# Reading a minibinder interface on an Ogataea enzyme

The surface this binder covers is a patch of helices and neighbouring loops, where aromatic and other nonpolar side chains sit among several acidic ones. It belongs to a putative gamma-glutamylcyclotransferase from Ogataea, and the sequence may represent one domain of the protein.

Target: MDGLSLFCYGPTVSPDVVFEVLDTDPDSSNLHIYKARLPDHKQVAVRNASYSAVIPHQGDYVDGLLVDGLSDQDLRHMDYFEGYEFASVPVKVQLLDPIDIRHGDHDGRTEINNTTFKAGLCYIWNDSYDRLEL

Starting minibinder, 83 residues: MSENAPYMVVVPLEELPDEPGVYEYRIFIFLPDGSFKKHEGTGSLEEIEEEVEELIEEYFSEEEAERVDVEVKGQRERLRLRR

Computed backbone of the complex, before any changes:
């Protein structure tokens, strides 16, 4: 069964943070991580908080990482970290570079249409918009 | 302005099956220089609150400690932090 993909932004744009949130030893991990862009969304500040949130917004985009190969347990760790204010929802992301920043592209496949969108999940704001600085 | 504000993410996890009111937990601390720290353990909600206060004293100056954003995930209304 193929693993799940997650678009990461905010503090999880650091792979080290990702691995600590997943409670996974990076040296034994088979996760693949790519630089990626989530179109038609924007990142906004959360009022009275030090973190930001992503919401749908036509014409904007968010740069971050696509982490591929996540297990159901990995997603449970992410759920605990993200909390109730966020919900994971299906999204399509654009890889900015087809090369896995951890392992390189072992398949050697490079297609002209590497900008094809890849399906994944993203934690989107799931609480009142009154809490956001729009 | 350009530096990240310091904050902490407190993550109470599963309650231990043989110890009611005791949780596995993780605490992530995001420092202004862009680095972070992870602490984990088990404890009651009160023990987690004490650990959070100890970590604030360990990682933040007195001025920063008054401003640190402590985000509790999943158990927010059950923790009472002394801020």

Every structure and every change in binding here is computed, not measured. Each round makes replacements in the baseline, meaning the best design so far, and is compared with it.

## Round 1: positions 11 and 28

The binder gets aspartate in place of Val11 and histidine in place of Phe28. Val11, on strand 1, rests against the target's Tyr80, while Phe28, on strand 2, meets the target's Glu20, Val21 and Phe81.

This variant may well bind far less tightly than the baseline, and no reliable docking is predicted. Both replacements put polar groups against largely nonpolar surface, so either could be responsible.

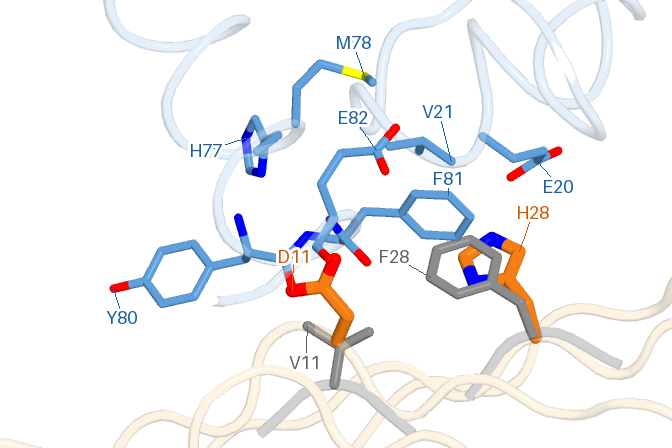
Binder Asp11 and His28, laid onto the earlier pose near target Val21, Tyr80 and Phe81, with old side chains gray, new ones orange and target residues blue. Dashes in these pictures mark polar contacts in a single prediction; the discussion ignores those that don't recur across predictions.

## Round 2: position 13

Next comes methionine in place of Leu13, a strand 1 residue touching the target's Tyr80.

Predicted binding moves neither up nor down to any clear degree, so the baseline stays. Met13 touches the same ring, suggesting that either greasy side chain can serve.

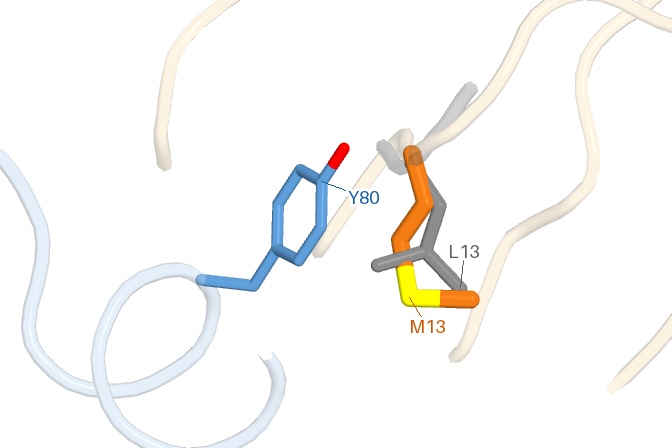
Methionine in place of binder Leu13, beside target Tyr80.

## Round 3: positions 14 and 26

This round has phenylalanine in place of Glu14 and leucine in place of Arg26. The binder's Glu14 lies against the target's Tyr80 and hydrogen-bonds to it. Arg26, on strand 2, forms a salt bridge with the target's Asp23 and a hydrogen bond with its His77.

In the prediction, the pair seems to hurt badly, leaving no trustworthy pose. Neither new side chain can make those polar bonds, though the blame cannot be divided.

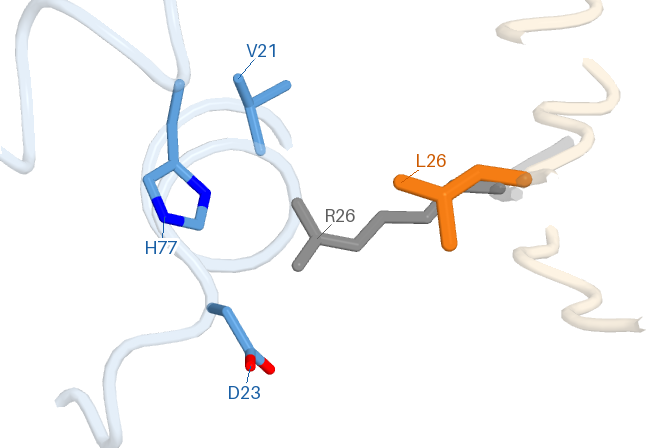
Leucine in place of binder Arg26, near target Val21, Asp23 and His77.

## Round 4: positions 5 and 73

Two binder loop positions change, with serine in place of Ala5 and glutamine in place of Lys73. Ala5 only grazes the target's Ser50. Lys73 runs along target residues Phe81 to Gly83, bonding to the Glu82 backbone and pairing with Glu85.

The predicted result is likely a poorer binder than the baseline. Ser5 remains marginal, and Gln73 makes only a hydrogen bond to the Phe81 backbone. Losing a positive charge beside an acidic loop is a plausible cause, although it is not tested separately.

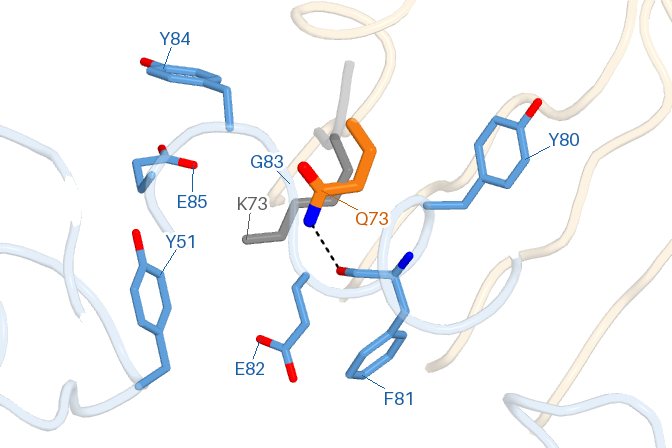
Glutamine in place of binder Lys73, near target Phe81, Glu82 and Glu85.

## Round 5: positions 5 and 36

Here we have proline in place of Ala5 and valine in place of Phe36. Ala5 just brushes the target's Ser50, while Phe36, on strand 3, covers its Asp16, Val17 and Glu20.

The variant is expected to bind about as tightly as the baseline and is not kept. Pro5 still skims Ser50, Val36 retains Val17 and Glu20, and the binder's Asp69 adds a hydrogen bond to Ser50. A full ring at position 36 appears dispensable.

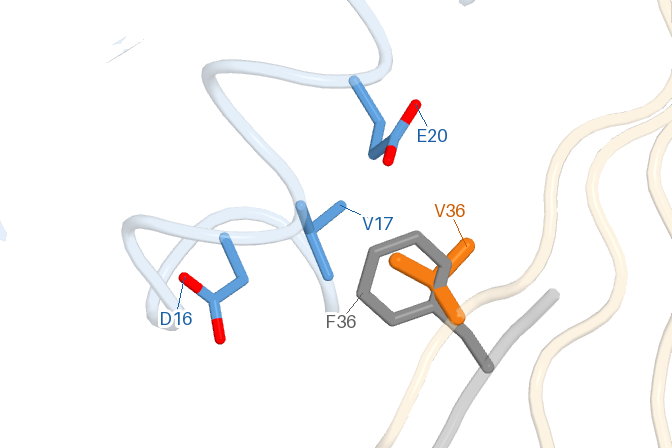
Valine in place of binder Phe36, near target Asp16, Val17 and Glu20.

## Round 6: position 28

The only replacement is tyrosine in place of Phe28, whose ring sits against the target's Glu20, Val21 and Phe81.

Per the model, binding drops steeply, and the complex cannot be placed with confidence. Tyrosine adds just a hydroxyl, so I infer a snug, nonpolar site with little room or bonding opportunity for a polar group. That would also fit the histidine in round 1.

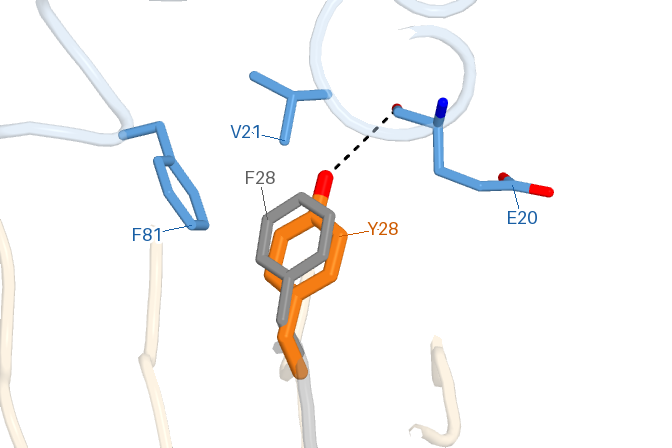
Tyrosine in place of binder Phe28, near target Glu20, Val21 and Phe81.

## Round 7: position 24

The binder takes aspartate in place of Glu24, a strand 2 residue with no consistent target contact.

The change seems to do essentially nothing to predicted binding, and Glu24 stays. Asp24 makes no lasting contact either. The binder's Val11 picks up the target's Phe81, without evident benefit.

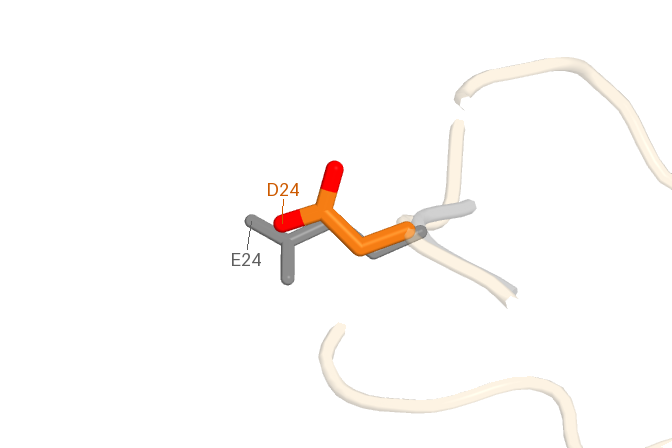
Aspartate in place of binder Glu24, with no target residue close enough to draw.

## Round 8: positions 38 and 69

Now it is leucine in place of Lys38 and tyrosine in place of Asp69. Lys38, on strand 3, pairs with the target's Glu20 and Asp23 and bonds to the Glu20 backbone. Asp69, on strand 4, touches the target's Ala49 and Ser50 and bonds to the Ser50 backbone.

The model's verdict is likely a far poorer binder, with no dependable pose. Polar anchors on two different strands go at once, and either loss might be enough.

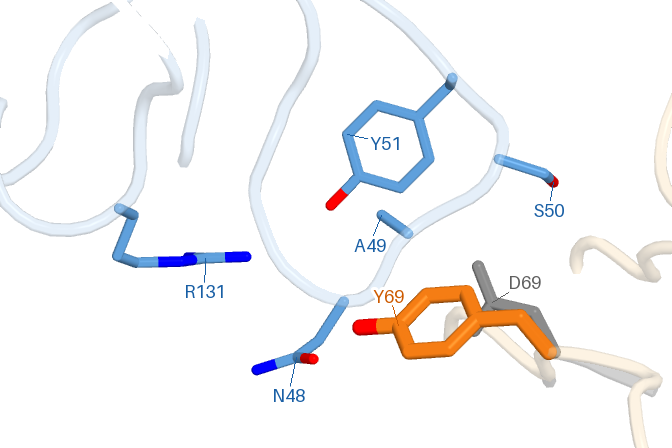
Tyrosine in place of binder Asp69, near target Ala49, Ser50 and Tyr51.

## Round 9: positions 9 and 13

Strand 1 receives arginine in place of Val9 and methionine in place of Leu13. The old residues touch the target's Phe81 and Tyr80, respectively.

This variant is predicted to bind more tightly, and it becomes the baseline with both replacements. Met13 stays on Tyr80, while Arg9 lies against Phe81 and also hydrogen-bonds to its backbone. The binder's Val11 gains contact with Phe81, and its Asp69 and Glu71 gain hydrogen bonds to Ser50 and Tyr51.

Since Met13 alone is neutral, Arg9 is the likely driver. Its hydrocarbon stem can stand in for valine while its charged tip reaches a backbone carbonyl.

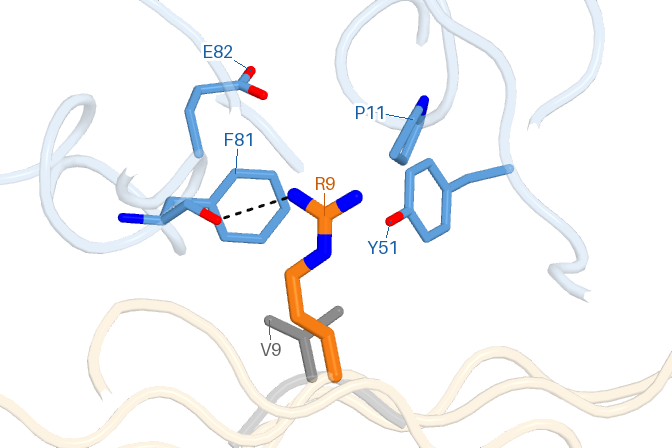
Arginine in place of binder Val9, near target Pro11, Tyr51, Phe81 and Glu82.

## Round 10: positions 7 and 28

The replacements are histidine in place of Tyr7 and tyrosine in place of Phe28. Tyr7, on strand 1, rests on the target's Ser50 and Tyr51, and Phe28 still meets its Glu20, Val21 and Phe81.

Modelled binding moves sharply downward, without a credible docked arrangement. Tyr28 does this by itself in round 6, so we learn little about His7.

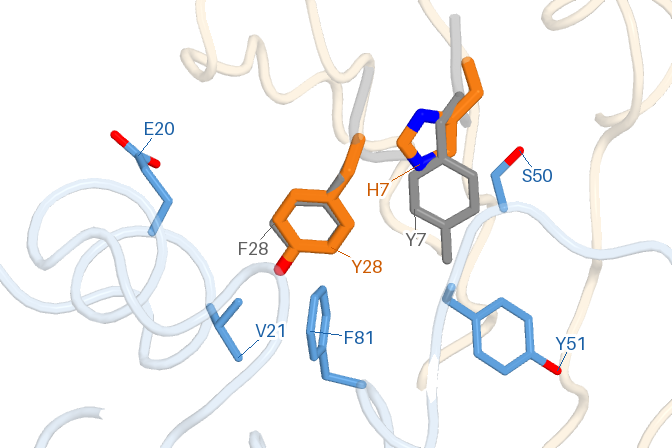
Binder His7 and Tyr28, laid onto the earlier pose near target Val21, Ser50, Tyr51 and Phe81.

## Round 11: positions 71 and 79

The binder gets aspartate in place of Glu71 and histidine in place of Leu79. Glu71, on strand 4, touches and hydrogen-bonds to the target's Tyr51, close to the like charge of its Glu85. Leu79, in helix 3, has no persistent target contact.

The pair seems to help predicted binding, and both enter the baseline. Asp71 still touches Tyr51 and remains near Glu85 but loses the hydrogen bond, while His79 has no regular partner on the target. The contacts do not explain the gain, and neither replacement can claim it alone.

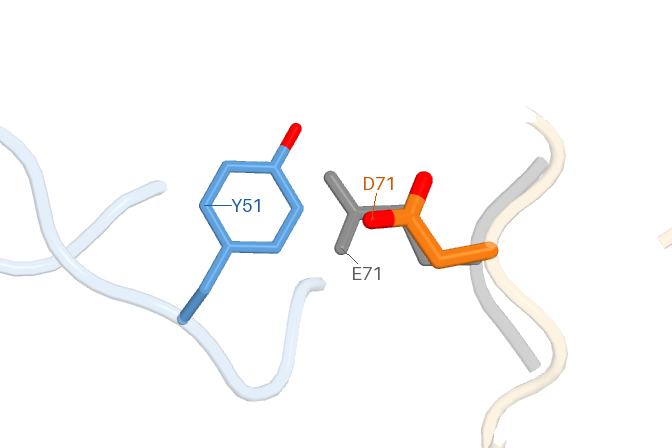
Aspartate in place of binder Glu71, beside target Tyr51.

## Round 12: positions 13 and 14

This round puts lysine in place of Met13 and isoleucine in place of Glu14. Both old residues touch the target's Tyr80, and Glu14 now forms a salt bridge with the target's Arg76.

The computed result is likely a much poorer binder than the baseline. Lys13 reaches His77 and Tyr80, bonding to the latter through its own backbone, but Ile14 loses hold of the target. The binder's Arg26 also stops resting against Asp23. Trading an acid for a lysine near the target's Arg76 may be unfavorable. Round 3 also removes Glu14, though neither round isolates it.

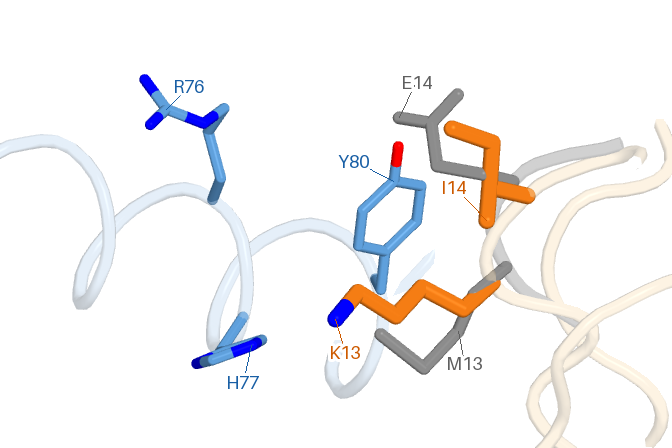
Lysine in place of binder Met13 and isoleucine in place of Glu14, near target Arg76, His77 and Tyr80.

## Round 13: positions 30 and 76

Next are methionine in place of Phe30 and isoleucine in place of the binder's own Arg76. Phe30, on strand 2, covers the target's Pro11 and Val17, and Arg76, in a loop, leans on the target's Tyr84.

The variant is expected to bind far less tightly. Met30 hardly reaches Pro11 and Val17, Ile76 disengages, and the binder shifts. Its Tyr7 moves from Ser50 to Pro11, Glu14 stops resting on Tyr80, and Phe36 leaves Asp16. Arg9 gains bonds to Glu85 and the Glu82 backbone, evidently too little to compensate. Either lost support could unseat the binder.

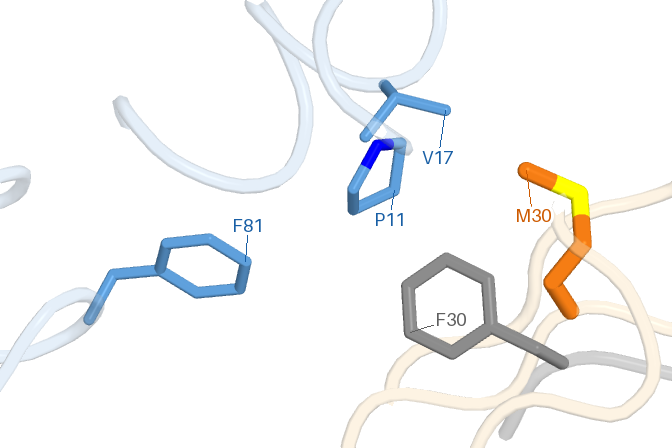
Methionine in place of binder Phe30, near target Pro11, Val17 and Phe81.

## Round 14: positions 74 and 81

The binder takes leucine in place of Gly74 and lysine in place of Leu81. Gly74, in a loop, lightly brushes the target's Gly83 and Tyr84. Leu81, in helix 3, makes no sustained target contact.

Per the model, binding stays roughly level, so neither is kept. Leu74 forms a backbone-to-backbone hydrogen bond with Tyr84, and Lys81 stays uninvolved. The binder's Gln75 now bonds to the target's Asp79 backbone and touches Tyr80. Extra contacts need not mean better predicted binding.

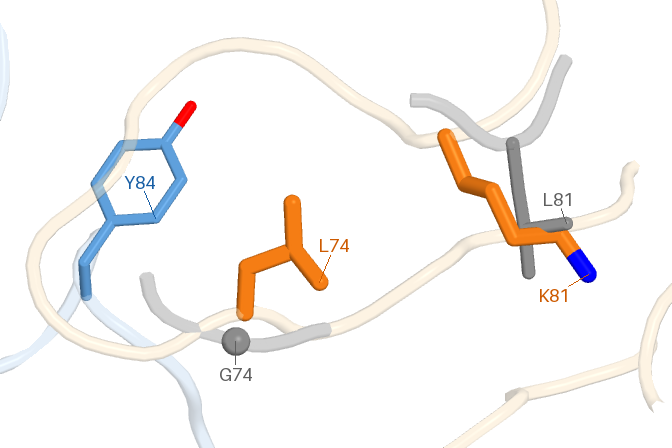
Leucine in place of binder Gly74 and lysine in place of Leu81, with target Tyr84 drawn.

## Round 15: position 9

The single replacement is glutamate in place of Arg9, which lies against the target's Phe81 and bonds to its backbone.

The change seems to hurt predicted binding severely. Glu9 still touches Phe81 but cannot donate the hydrogen bond, and the binder's Lys73 loses its salt bridge with Glu85. With positive arginine ahead of neutral valine and glutamate faring badly, repulsion from this acidic region is a reasonable inference.

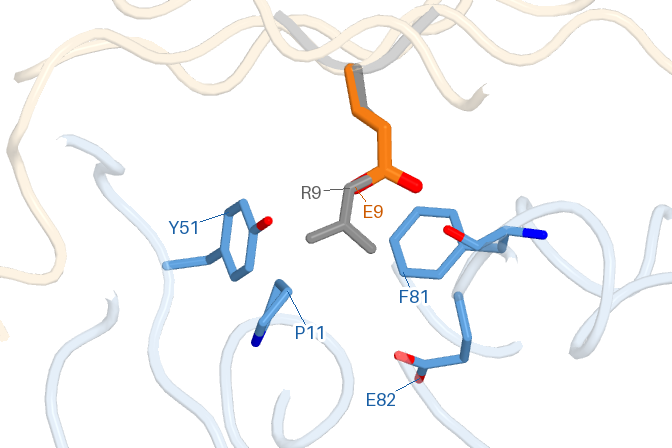
Glutamate in place of binder Arg9, near target Phe81 and Glu82.

## Round 16: positions 69 and 76

Here it is leucine in place of Asp69 and isoleucine in place of the binder's Arg76. Asp69 hydrogen-bonds to both the side chain and backbone of the target's Ser50, and Arg76 touches the target's Tyr84.

The prediction is likely a poorer binder than the baseline. Neither new residue holds a contact, and the pose moves. The binder's Asp71 leaves Tyr51 and the vicinity of Glu85, and Lys73 loses its Glu82 backbone bond. Arg9 picks up Glu85 and the Glu82 backbone, while Phe30 reaches Phe81. Round 13 shows the same Arg9 rearrangement, which casts suspicion on the shared Ile76 without clearing Leu69.

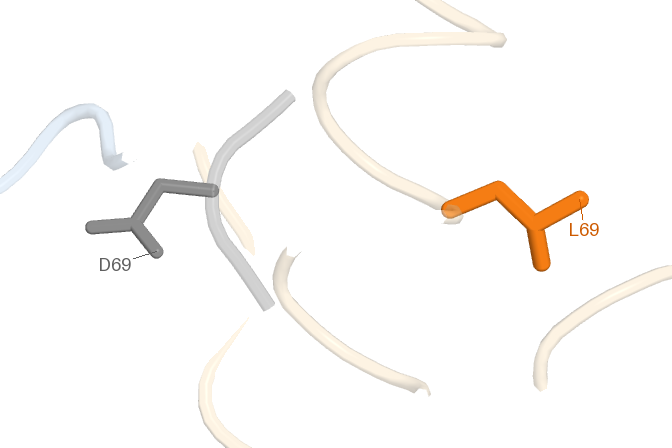
Leucine in place of binder Asp69, with the old binder laid onto the new pose and no target residue close enough to draw.

## Round 17: position 26

The binder gets glutamine in place of Arg26, which currently bonds to the target's Val21 backbone and lies against its Asp23 in a salt bridge.

Taken alone, the glutamine variant is predicted to bind more tightly, and it becomes the baseline. Gln26 gives up the salt bridge but hydrogen-bonds to the backbones of both Glu20 and Val21. A shorter amide may fit these carbonyls better, while the binder's Lys38 still pairs with Asp23. The leucine in round 3 could offer no such bonds.

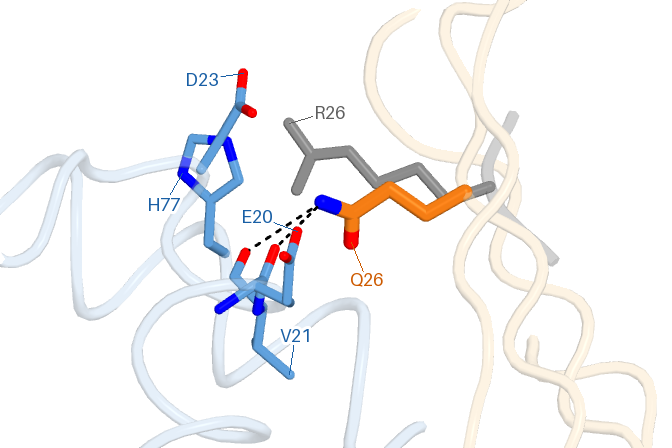
Glutamine in place of binder Arg26, near target Glu20, Val21 and Asp23.

## What this target wants from a binder

The best design overall carries Arg9, Met13, Gln26, Asp71 and His79. It is predicted to bind far better than the starting design, with a confidently modelled interface.

Final minibinder: MSENAPYMRVVPMEELPDEPGVYEYQIFIFLPDGSFKKHEGTGSLEEIEEEVEELIEEYFSEEEAERVDVDVKGQRERHRLRR

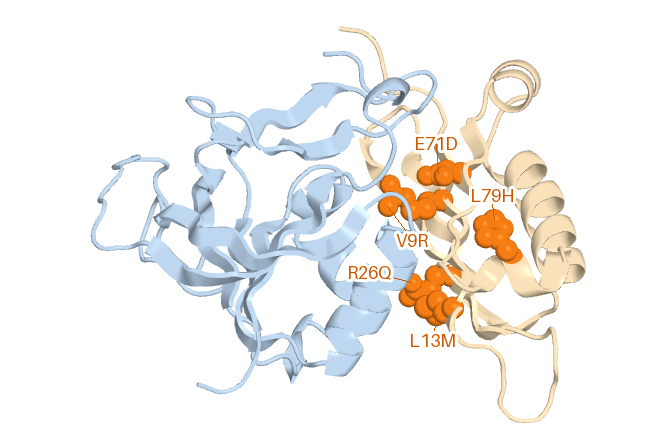
The whole final complex, with the target pale blue, the binder pale orange and side chains that differ from the start as orange spheres.

The predictions favor nonpolar cover for the target's Val21, Tyr80 and Phe81. That means phenylalanine at binder position 28, supported by Val11 and either leucine or methionine at 13. Phe30 against the target's Pro11 looks worth keeping, while position 36 appears to accept something smaller.

Around that core, they favor hydrogen-bond donors that reach the target's backbone: Arg9 for Phe81 and Gln26 for Glu20 and Val21. On evidence from paired replacements only, they also favor keeping binder Lys38 and Lys73 beside the acidic patches, Glu14 facing the target's Arg76, Asp69 at its Ser50, and the binder's Arg76 in its loop.

The clearest things to avoid are a hydroxyl on the ring at position 28 and a negative charge at position 9. Swapping the polar anchors for hydrophobic side chains also looks risky, since every variant that does so has weaker predicted binding.